# A minibinder on the helical face of a transcriptional regulator

An isoleucine stands out from a target helix otherwise rich in lysines and small polar side chains, offering a hydrophobic foothold on a largely charged surface. The target is the C-terminal domain of a transcriptional regulatory protein from Anaerovirgula multivorans.

Target sequence: MKDTASKEIFEQGYFILDTSQAILKVNGEEVECTAKELELLEFFCSNPNKVFTAAHIYDSVWGLPGYGGDKTVTIHISKLRKKLLDDIKPYKVIINLRGIGYKFIPPRS

Starting binder, 70 residues: SEALVDRLNDLYLRLKNDQDAAEDFVDLVHDAVDRGDRAVIRRFKRLLREAEDREVRAFLAEIYRHFIAQ

The predicted pose of the binder on its target:
Amino acid sequence: MKDTASKEIFEQGYFILDTSQAILKVNGEEVECTAKELELLEFFCSNPNKVFTAAHIYDSVWGLPGYGGDKTVTIHISKLRKKLLDDIKPYKVIINLRGIGYKFIPPRS
Amino acid sequence: SEALVDRLNDLYLRLKNDQDAAEDFVDLVHDAVDRGDRAVIRRFKRLLREAEDREVRAFLAEIYRHFIAQ
């Protein structure tokens, strides 16, 4: 299975994700991220404006179907929101459509 | 703060069957750790010790591992 169609750089207004260098810059400053945080952000940046359940996100980003992954996704989204400075309600970039799932809304430049 | 402890308790009661409550609970604990809210952190640790439901306990343990045990 190939992953070669992946975009290397996602310019999202105030933040830039460079997947080739594993670098997240927010307002021009590098922000430390774990590998899984970068993978989750890449998933969202690759799928803008689409709604996914936590279970779907888990399967896509953690790579194995399994029960109970929705709670792990919830924890990682909380970590990612802090790093993206999108951690004050109402969330604007990674939003919760309550009862449905999560949606990534690319920030305006 | 005591209001946030009360909210943590309220969210705890809904964790098993309410994914939105689970998100709010995680965010509340994460925020409390970031600002050093000892009352909320202390109450969270008590909930973790007292949780009887296996799925709830696992979730709280995962929160602890990611935000507190670092």
């Amino acid at each position: 299975m190939k992953d070669t169609a992946s975009k290397e750089i996602f310019e999202q207004g105030y933040f830039i994700l460079d997947t080739s260098q594993a670098i997240l810059k927010v307002n021009g400053e590098e922000v430390e991220c774990t590998a899984k945080e970068l993978e989750l952000l890449e998933f969202f940046c690759s799928n803008p404006n689409k709604v996914f359940t936590a279970a779907h996100i888990y399967d896509s980003v953690w790579g194995l179907p399994g029960y109970g992954g929705d709670k792990t996704v919830t924890i990682h989204i909380s970590k990612l929101r802090k790093k993206l400075l999108d951690d004050i309600k109402p969330y604007k970039v990674i939003i919760n459509l309550r009862g449905i799932g999560y949606k990534f809304i690319p920030p305006r430049s | 703060s005591e209001a946030l402890v009360d909210r943590l308790n309220d969210l705890y009661l809904r964790l098993k069957n309410d994914q939105d409550a689970a998100e709010d609970f995680v965010d509340l604990v994460h925020d409390a750790v970031d600002r050093g809210d000892r009352a909320v952190i202390r109450r969270f640790k008590r909930l973790l010790r007292e949780a009887e439901d296996r799925e709830v306990r696992a979730f709280l343990a995962e929160i602890y591992r990611h935000f507190i045990a670092q």

Binder helix 4 covers that isoleucine, I75, with F59, E62, I63, H66 and F67. Helix 2 also reaches it through V26, and presents acidic side chains to target R81, K82, K89 and R98. Every structure and binding outcome described here comes from computation, and none from measurement.

## 1. H30->Q

Binder H30 hydrogen-bonds to target S78 and rests against K82. Glutamine in its place is predicted to impair binding. Q30 keeps the hydrogen bond but leaves K82, while the binder's V26 loses contact with I75 and its D27 loses a salt bridge to R81. The histidine ring may help seat this stretch of helix.

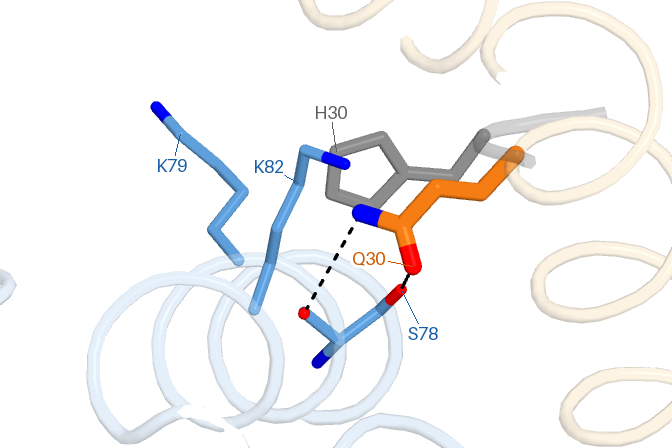
H30->Q beside target S78, K79 and K82, with the old side chain gray, the new one orange and target residues blue. These views use one predicted model apiece and draw its polar contacts as dashes; the discussion ignores those that don't recur across predictions.

## 2. D31->R

Binder D31 forms a salt bridge with target K82 but also lies near the like-charged D87. The predicted effect of arginine is positive, and the mutation is kept. R31 only grazes D87, so exchanging repulsion for a loose attraction may outweigh the lost bridge.

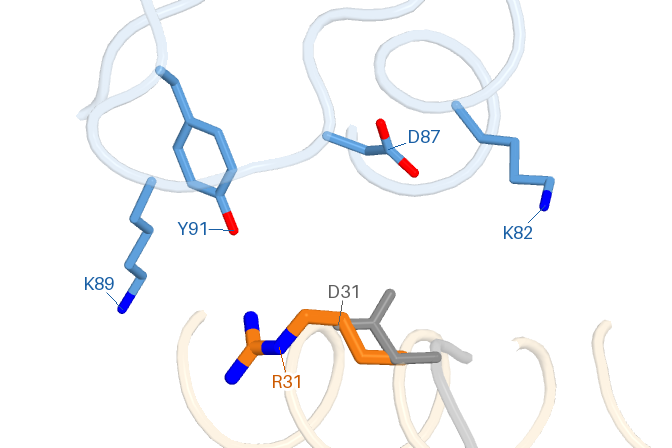
D31->R with target K82, D87, K89 and Y91.

## 3. D27->Y/R54->P/H66->E

In the binder, D27 hydrogen-bonds to target S78 and Y91, R54 has no stable partner, and H66 touches I75 and hydrogen-bonds to K79. Together the mutations are predicted to improve binding, and all three are carried forward.

Y27 lies against K89 and Y91 and hydrogen-bonds to the K89 backbone. E66 forms a salt bridge with K79 while still touching I75, and P54 stays off the interface. Binder D20 and E23 lose hydrogen bonds to N96. Both the aromatic contact and the charge pair could help, but their shares cannot be separated.

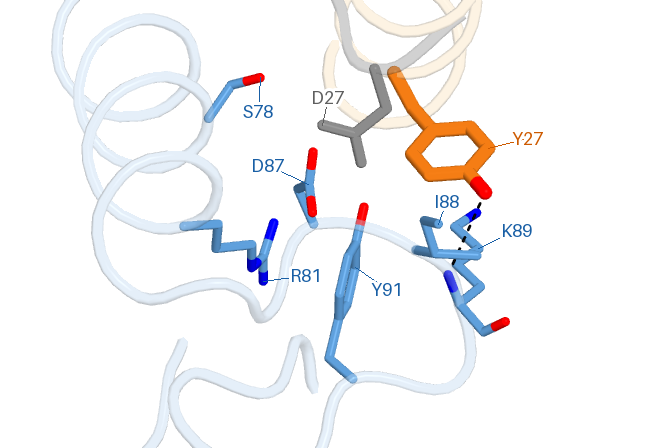
D27->Y with target S78, R81, K89 and Y91.

## 4. Q19->M

Binder Q19 now rests against target D70. With methionine, predicted binding is improved, and this becomes the best design so far. M19 touches both D70 and K71, and the backbones of binder L15 and K16 gain hydrogen bonds to K71. A flexible nonpolar side chain probably suits the hydrocarbon stem of that lysine.

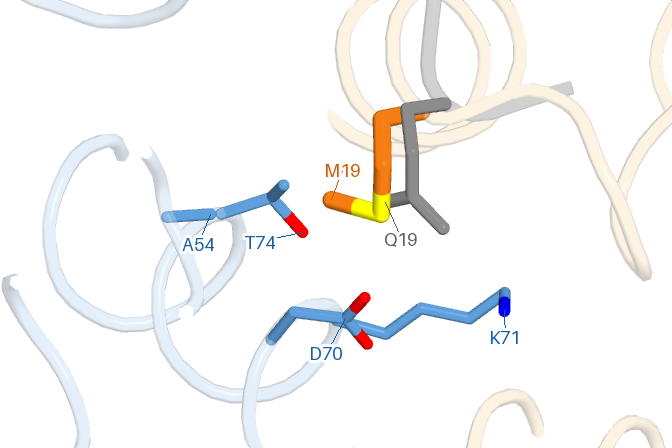
Q19->M with target D70, K71 and T74.

## 5. R31->V

Binder R31 brushes target D87 and I88. Valine is predicted to diminish binding, so arginine stays. V31 makes no lasting contact. Since valine also avoids the original repulsion, arginine seems to add something of its own, perhaps positive charge within reach of D87.

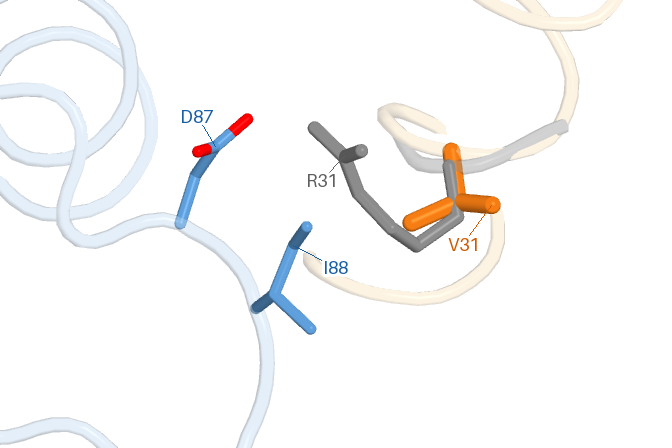
R31->V with target D87 and I88.

## 6. K16->Y

K16, in a binder loop, hydrogen-bonds to target K71 through its backbone. The predicted effect of this candidate is negative, and it is set aside. Y16 merely skims K71, although binder E55 gains contact with target Y67. A bulky ring may shift the loop enough to spoil the backbone bond.

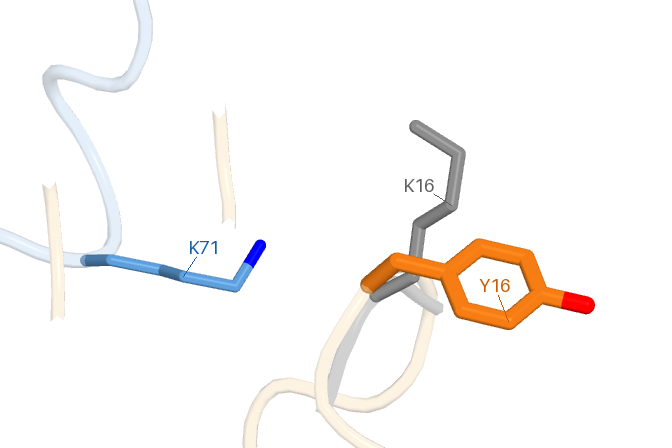
K16->Y with target K71.

## 7. F59->Y

Binder F59 lies against target K71 and I75. Adding a hydroxyl leaves predicted binding essentially unchanged, and phenylalanine is retained. Y59 keeps these contacts and hydrogen-bonds to T74, a bond that may only repay the cost of taking the hydroxyl out of water.

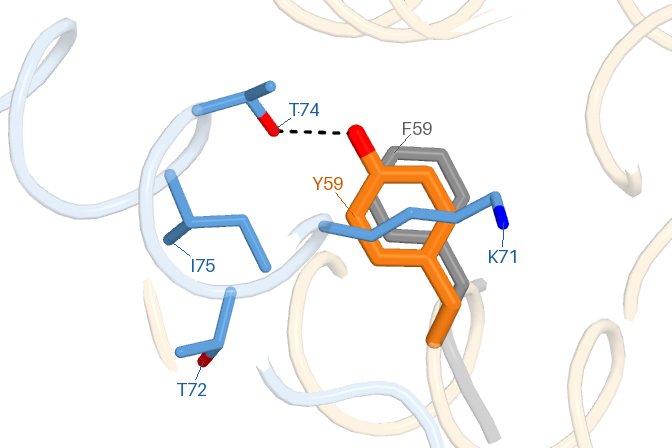
F59->Y with target K71, T74 and I75.

## 8. K16->F/F59->Y/E62->K

Binder K16 and F59 both meet target K71, with F59 also on I75, while E62 hydrogen-bonds to T72 and touches T72 and I75. The combination is predicted to impair binding severely and is dropped.

Y59 again bonds to T74, but K62 loses T72, F16 hardly reaches K71, and binder L15 and E55 lose their bonds to that lysine. Because F59->Y alone is neutral, suspicion falls on the loop ring and the charge reversal.

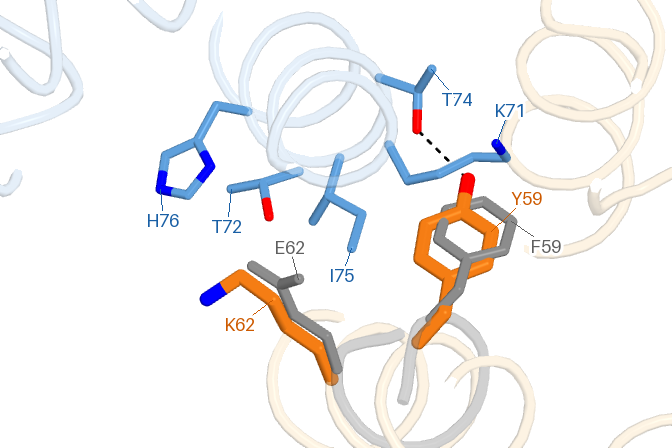
F59->Y and E62->K with target K71, T72, T74 and I75.

## 9. L15->R/A22->K/E66->K

The backbone of binder L15 bonds to target K71, A22 sits against the same lysine, and E66 pairs with K79 beside I75. Predicted binding is sharply reduced, and none of the mutations is kept. The complex cannot be modelled reliably, so new contacts are unknown. Repulsion is plausible, since each mutation brings positive charge toward a target lysine.

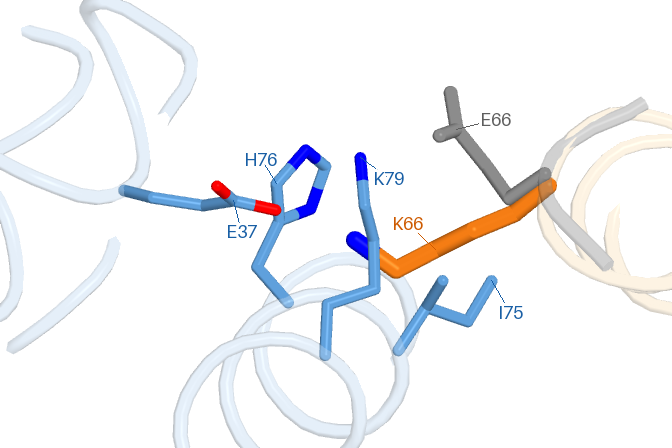
E66->K, laid onto the earlier design's pose, with target I75, H76 and K79.

## 10. L15->D/H30->P/E62->N

Here the binder residues are L15, bonded to target K71; H30, against S78 and K82; and E62, against T72 and I75. The predicted effect is strongly negative, and the candidate is discarded. D15 leaves the target, P30 scarcely meets S78, and N62 keeps only I75. Proline may also distort helix 2, where V26 and Y27 find new contacts, but no single cause is isolated.

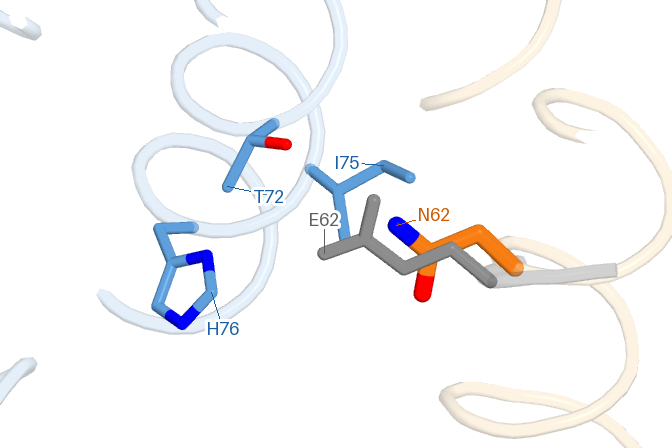
E62->N with target T72, I75 and H76.

## 11. D34->E

Binder D34 pairs with target K82, close to the acidic D87. Lengthening it makes no appreciable difference to predicted binding, so aspartate remains. E34 keeps the salt bridge and avoids D87, but binder H30 loses contact with K82. These changes may cancel.

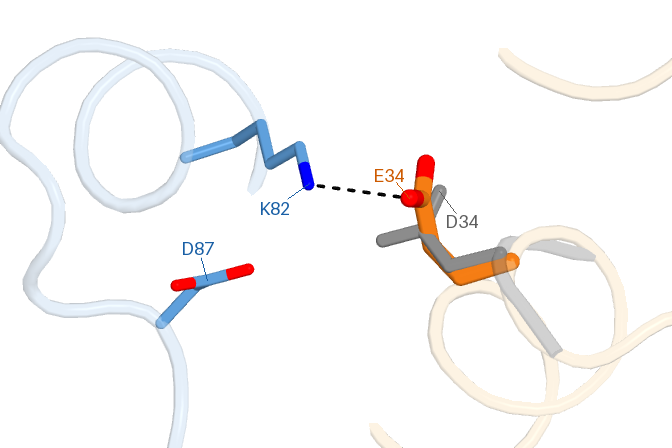
D34->E with target K82 and D87.

## 12. Y27->F

Binder Y27 touches target K89 and Y91 and hydrogen-bonds to the K89 backbone. Predicted binding is about the same with phenylalanine, and tyrosine stays. F27 preserves the ring contacts without the hydrogen bond, suggesting that the hydroxyl contributes little.

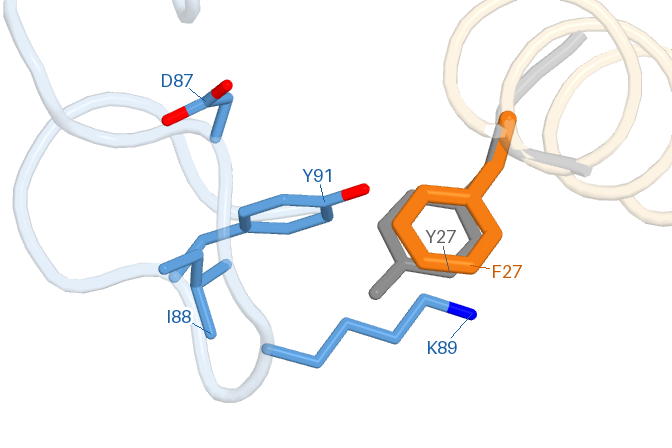
Y27->F with target K89 and Y91.

## 13. Y27->D/R31->W/F67->D

On the binder, Y27 meets target K89 and Y91, R31 skirts D87 and I88, and F67 covers I75 and K79. This candidate is predicted to diminish binding greatly and goes no further.

D27 recovers its original bonds to S78, Y91 and R81, W31 finds no steady partner, and D67 pairs with K79 but abandons I75. The added polar bonds apparently cannot offset the combined loss of the arginine and the aromatic contacts.

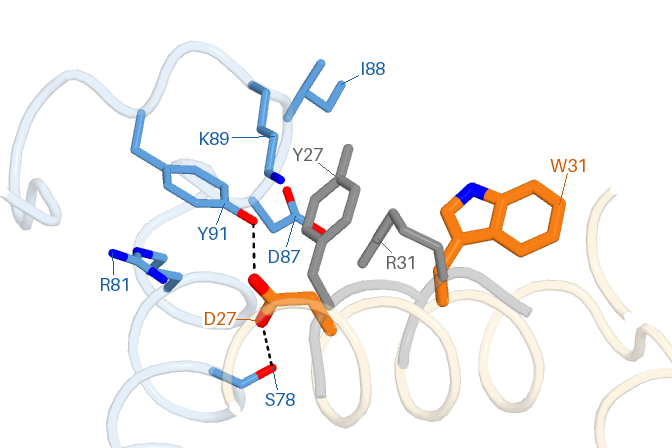
Y27->D and R31->W with target S78, R81, D87, K89 and Y91.

## 14. E55->D

Binder E55 forms a salt bridge with target K71 while lying near the like-charged D70. The predicted effect of shortening it is neutral, and E55 is retained. D55 has no regular target contact, so attraction and repulsion may disappear together.

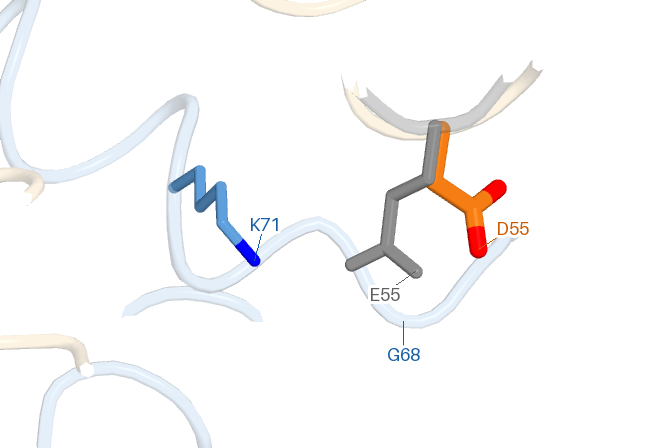
E55->D with target G68 and K71.

## 15. E55->S

The same binder glutamate, near target D70 and K71, now gives way to an uncharged residue. Predicted binding is again effectively unchanged, and the best design so far stands. S55 also stays clear of the target, supporting the view that this salt bridge brings little net benefit.

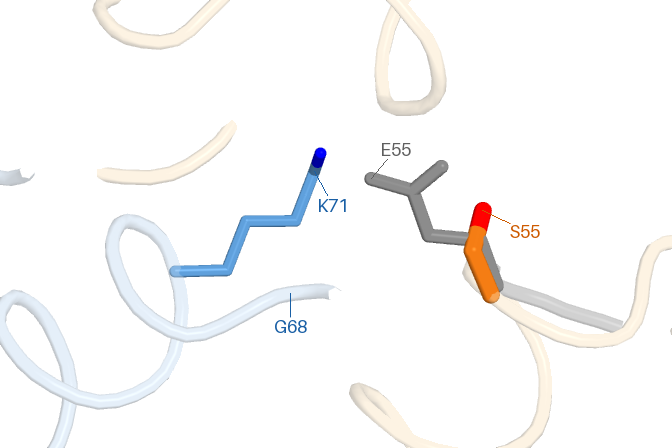
E55->S with target G68 and K71.

## 16. R31->G/E55->M/E62->V

Binder R31 lies at the edge of target D87 and I88, E55 pairs with K71, and E62 engages T72 and I75. Predicted binding is much reduced, and the mutations are not adopted. G31 touches nothing consistently, M55 meets target Y67, and V62 keeps I75 but loses T72. Given the tolerance seen at 55, positions 31 and 62 are the likelier causes.

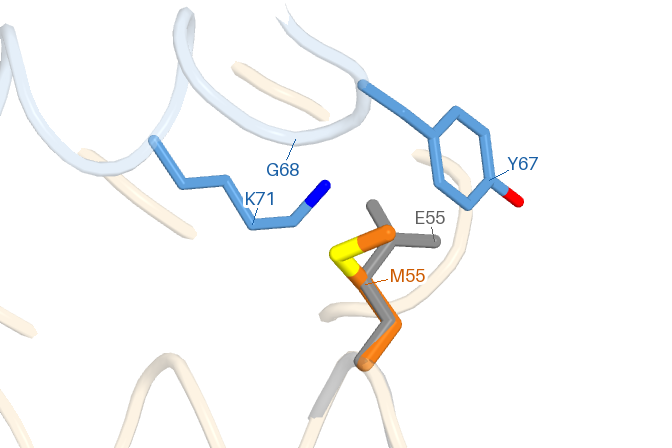
E55->M with target Y67, G68 and K71.

## 17. Y27->D/E62->G/E66->R

Binder Y27 rests on target K89 and Y91, while E62 and E66 flank I75, bonding to T72 and K79 respectively. These mutations are predicted to impair binding heavily and are rejected. No trustworthy arrangement of the complex emerges. Arginine facing K79, a missing side chain at 62 and the lost ring could all contribute.

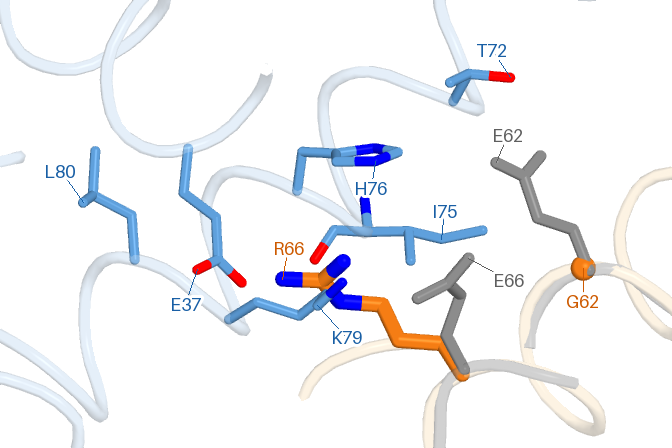
E66->R and E62->G, laid onto the earlier design's pose, with target T72, I75 and K79.

## 18. L15->F/A22->L/F59->Q

Binder L15, A22 and F59 surround target K71, and F59 also reaches I75. The predicted effect is large and negative, so the candidate is not kept. F15 loses the backbone bond, L22 extends to T74, and Q59 retains K71 but not I75. Uncovering the isoleucine and crowding the lysine are both possible explanations.

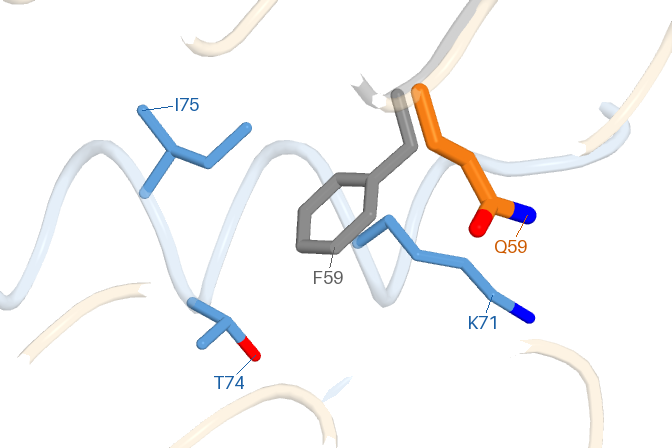
F59->Q with target K71, T74 and I75.

## What the target asks of a binder

The best design overall is candidate 4, carrying Q19->M/D27->Y/D31->R/R54->P/H66->E. Its interface is modelled with confidence, and its predicted binding is far better than that of the starting binder.

Final sequence: SEALVDRLNDLYLRLKNDMDAAEDFVYLVHRAVDRGDRAVIRRFKRLLREAEDPEVRAFLAEIYREFIAQ

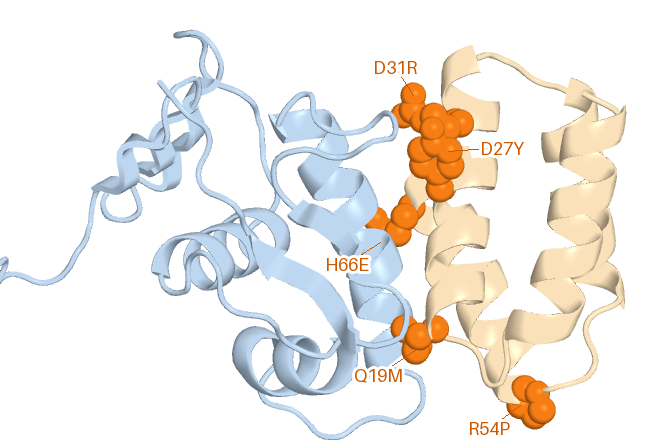
The final complex, with the target pale blue, the binder pale orange and side chains that differ from the start as orange spheres.

The predictions favor nonpolar cover for target I75, supplied by binder V26, F59, I63 and F67, with glutamates at 62 and 66 reaching T72 and K79. This rests on the modelled contacts and on combined mutations, as only position 59 is varied alone.

Along binder helix 2, they favor methionine at 19 against K71, histidine at 30 against S78 and K82, and arginine at 31 near D87. Either tyrosine or phenylalanine serves at 27, and either acid at 34 facing K82. Binder D20, E23 and D24 pair with target R81, K89 and R98, though they are never varied. Position 55 is tolerant, and hydroxyls at 27 and 59 add little.

The predictions argue against a bulky ring at binder position 16 and, from combined mutations only, against positive charges facing K71 or K79, proline at 30, and giving up contact with T72 or I75.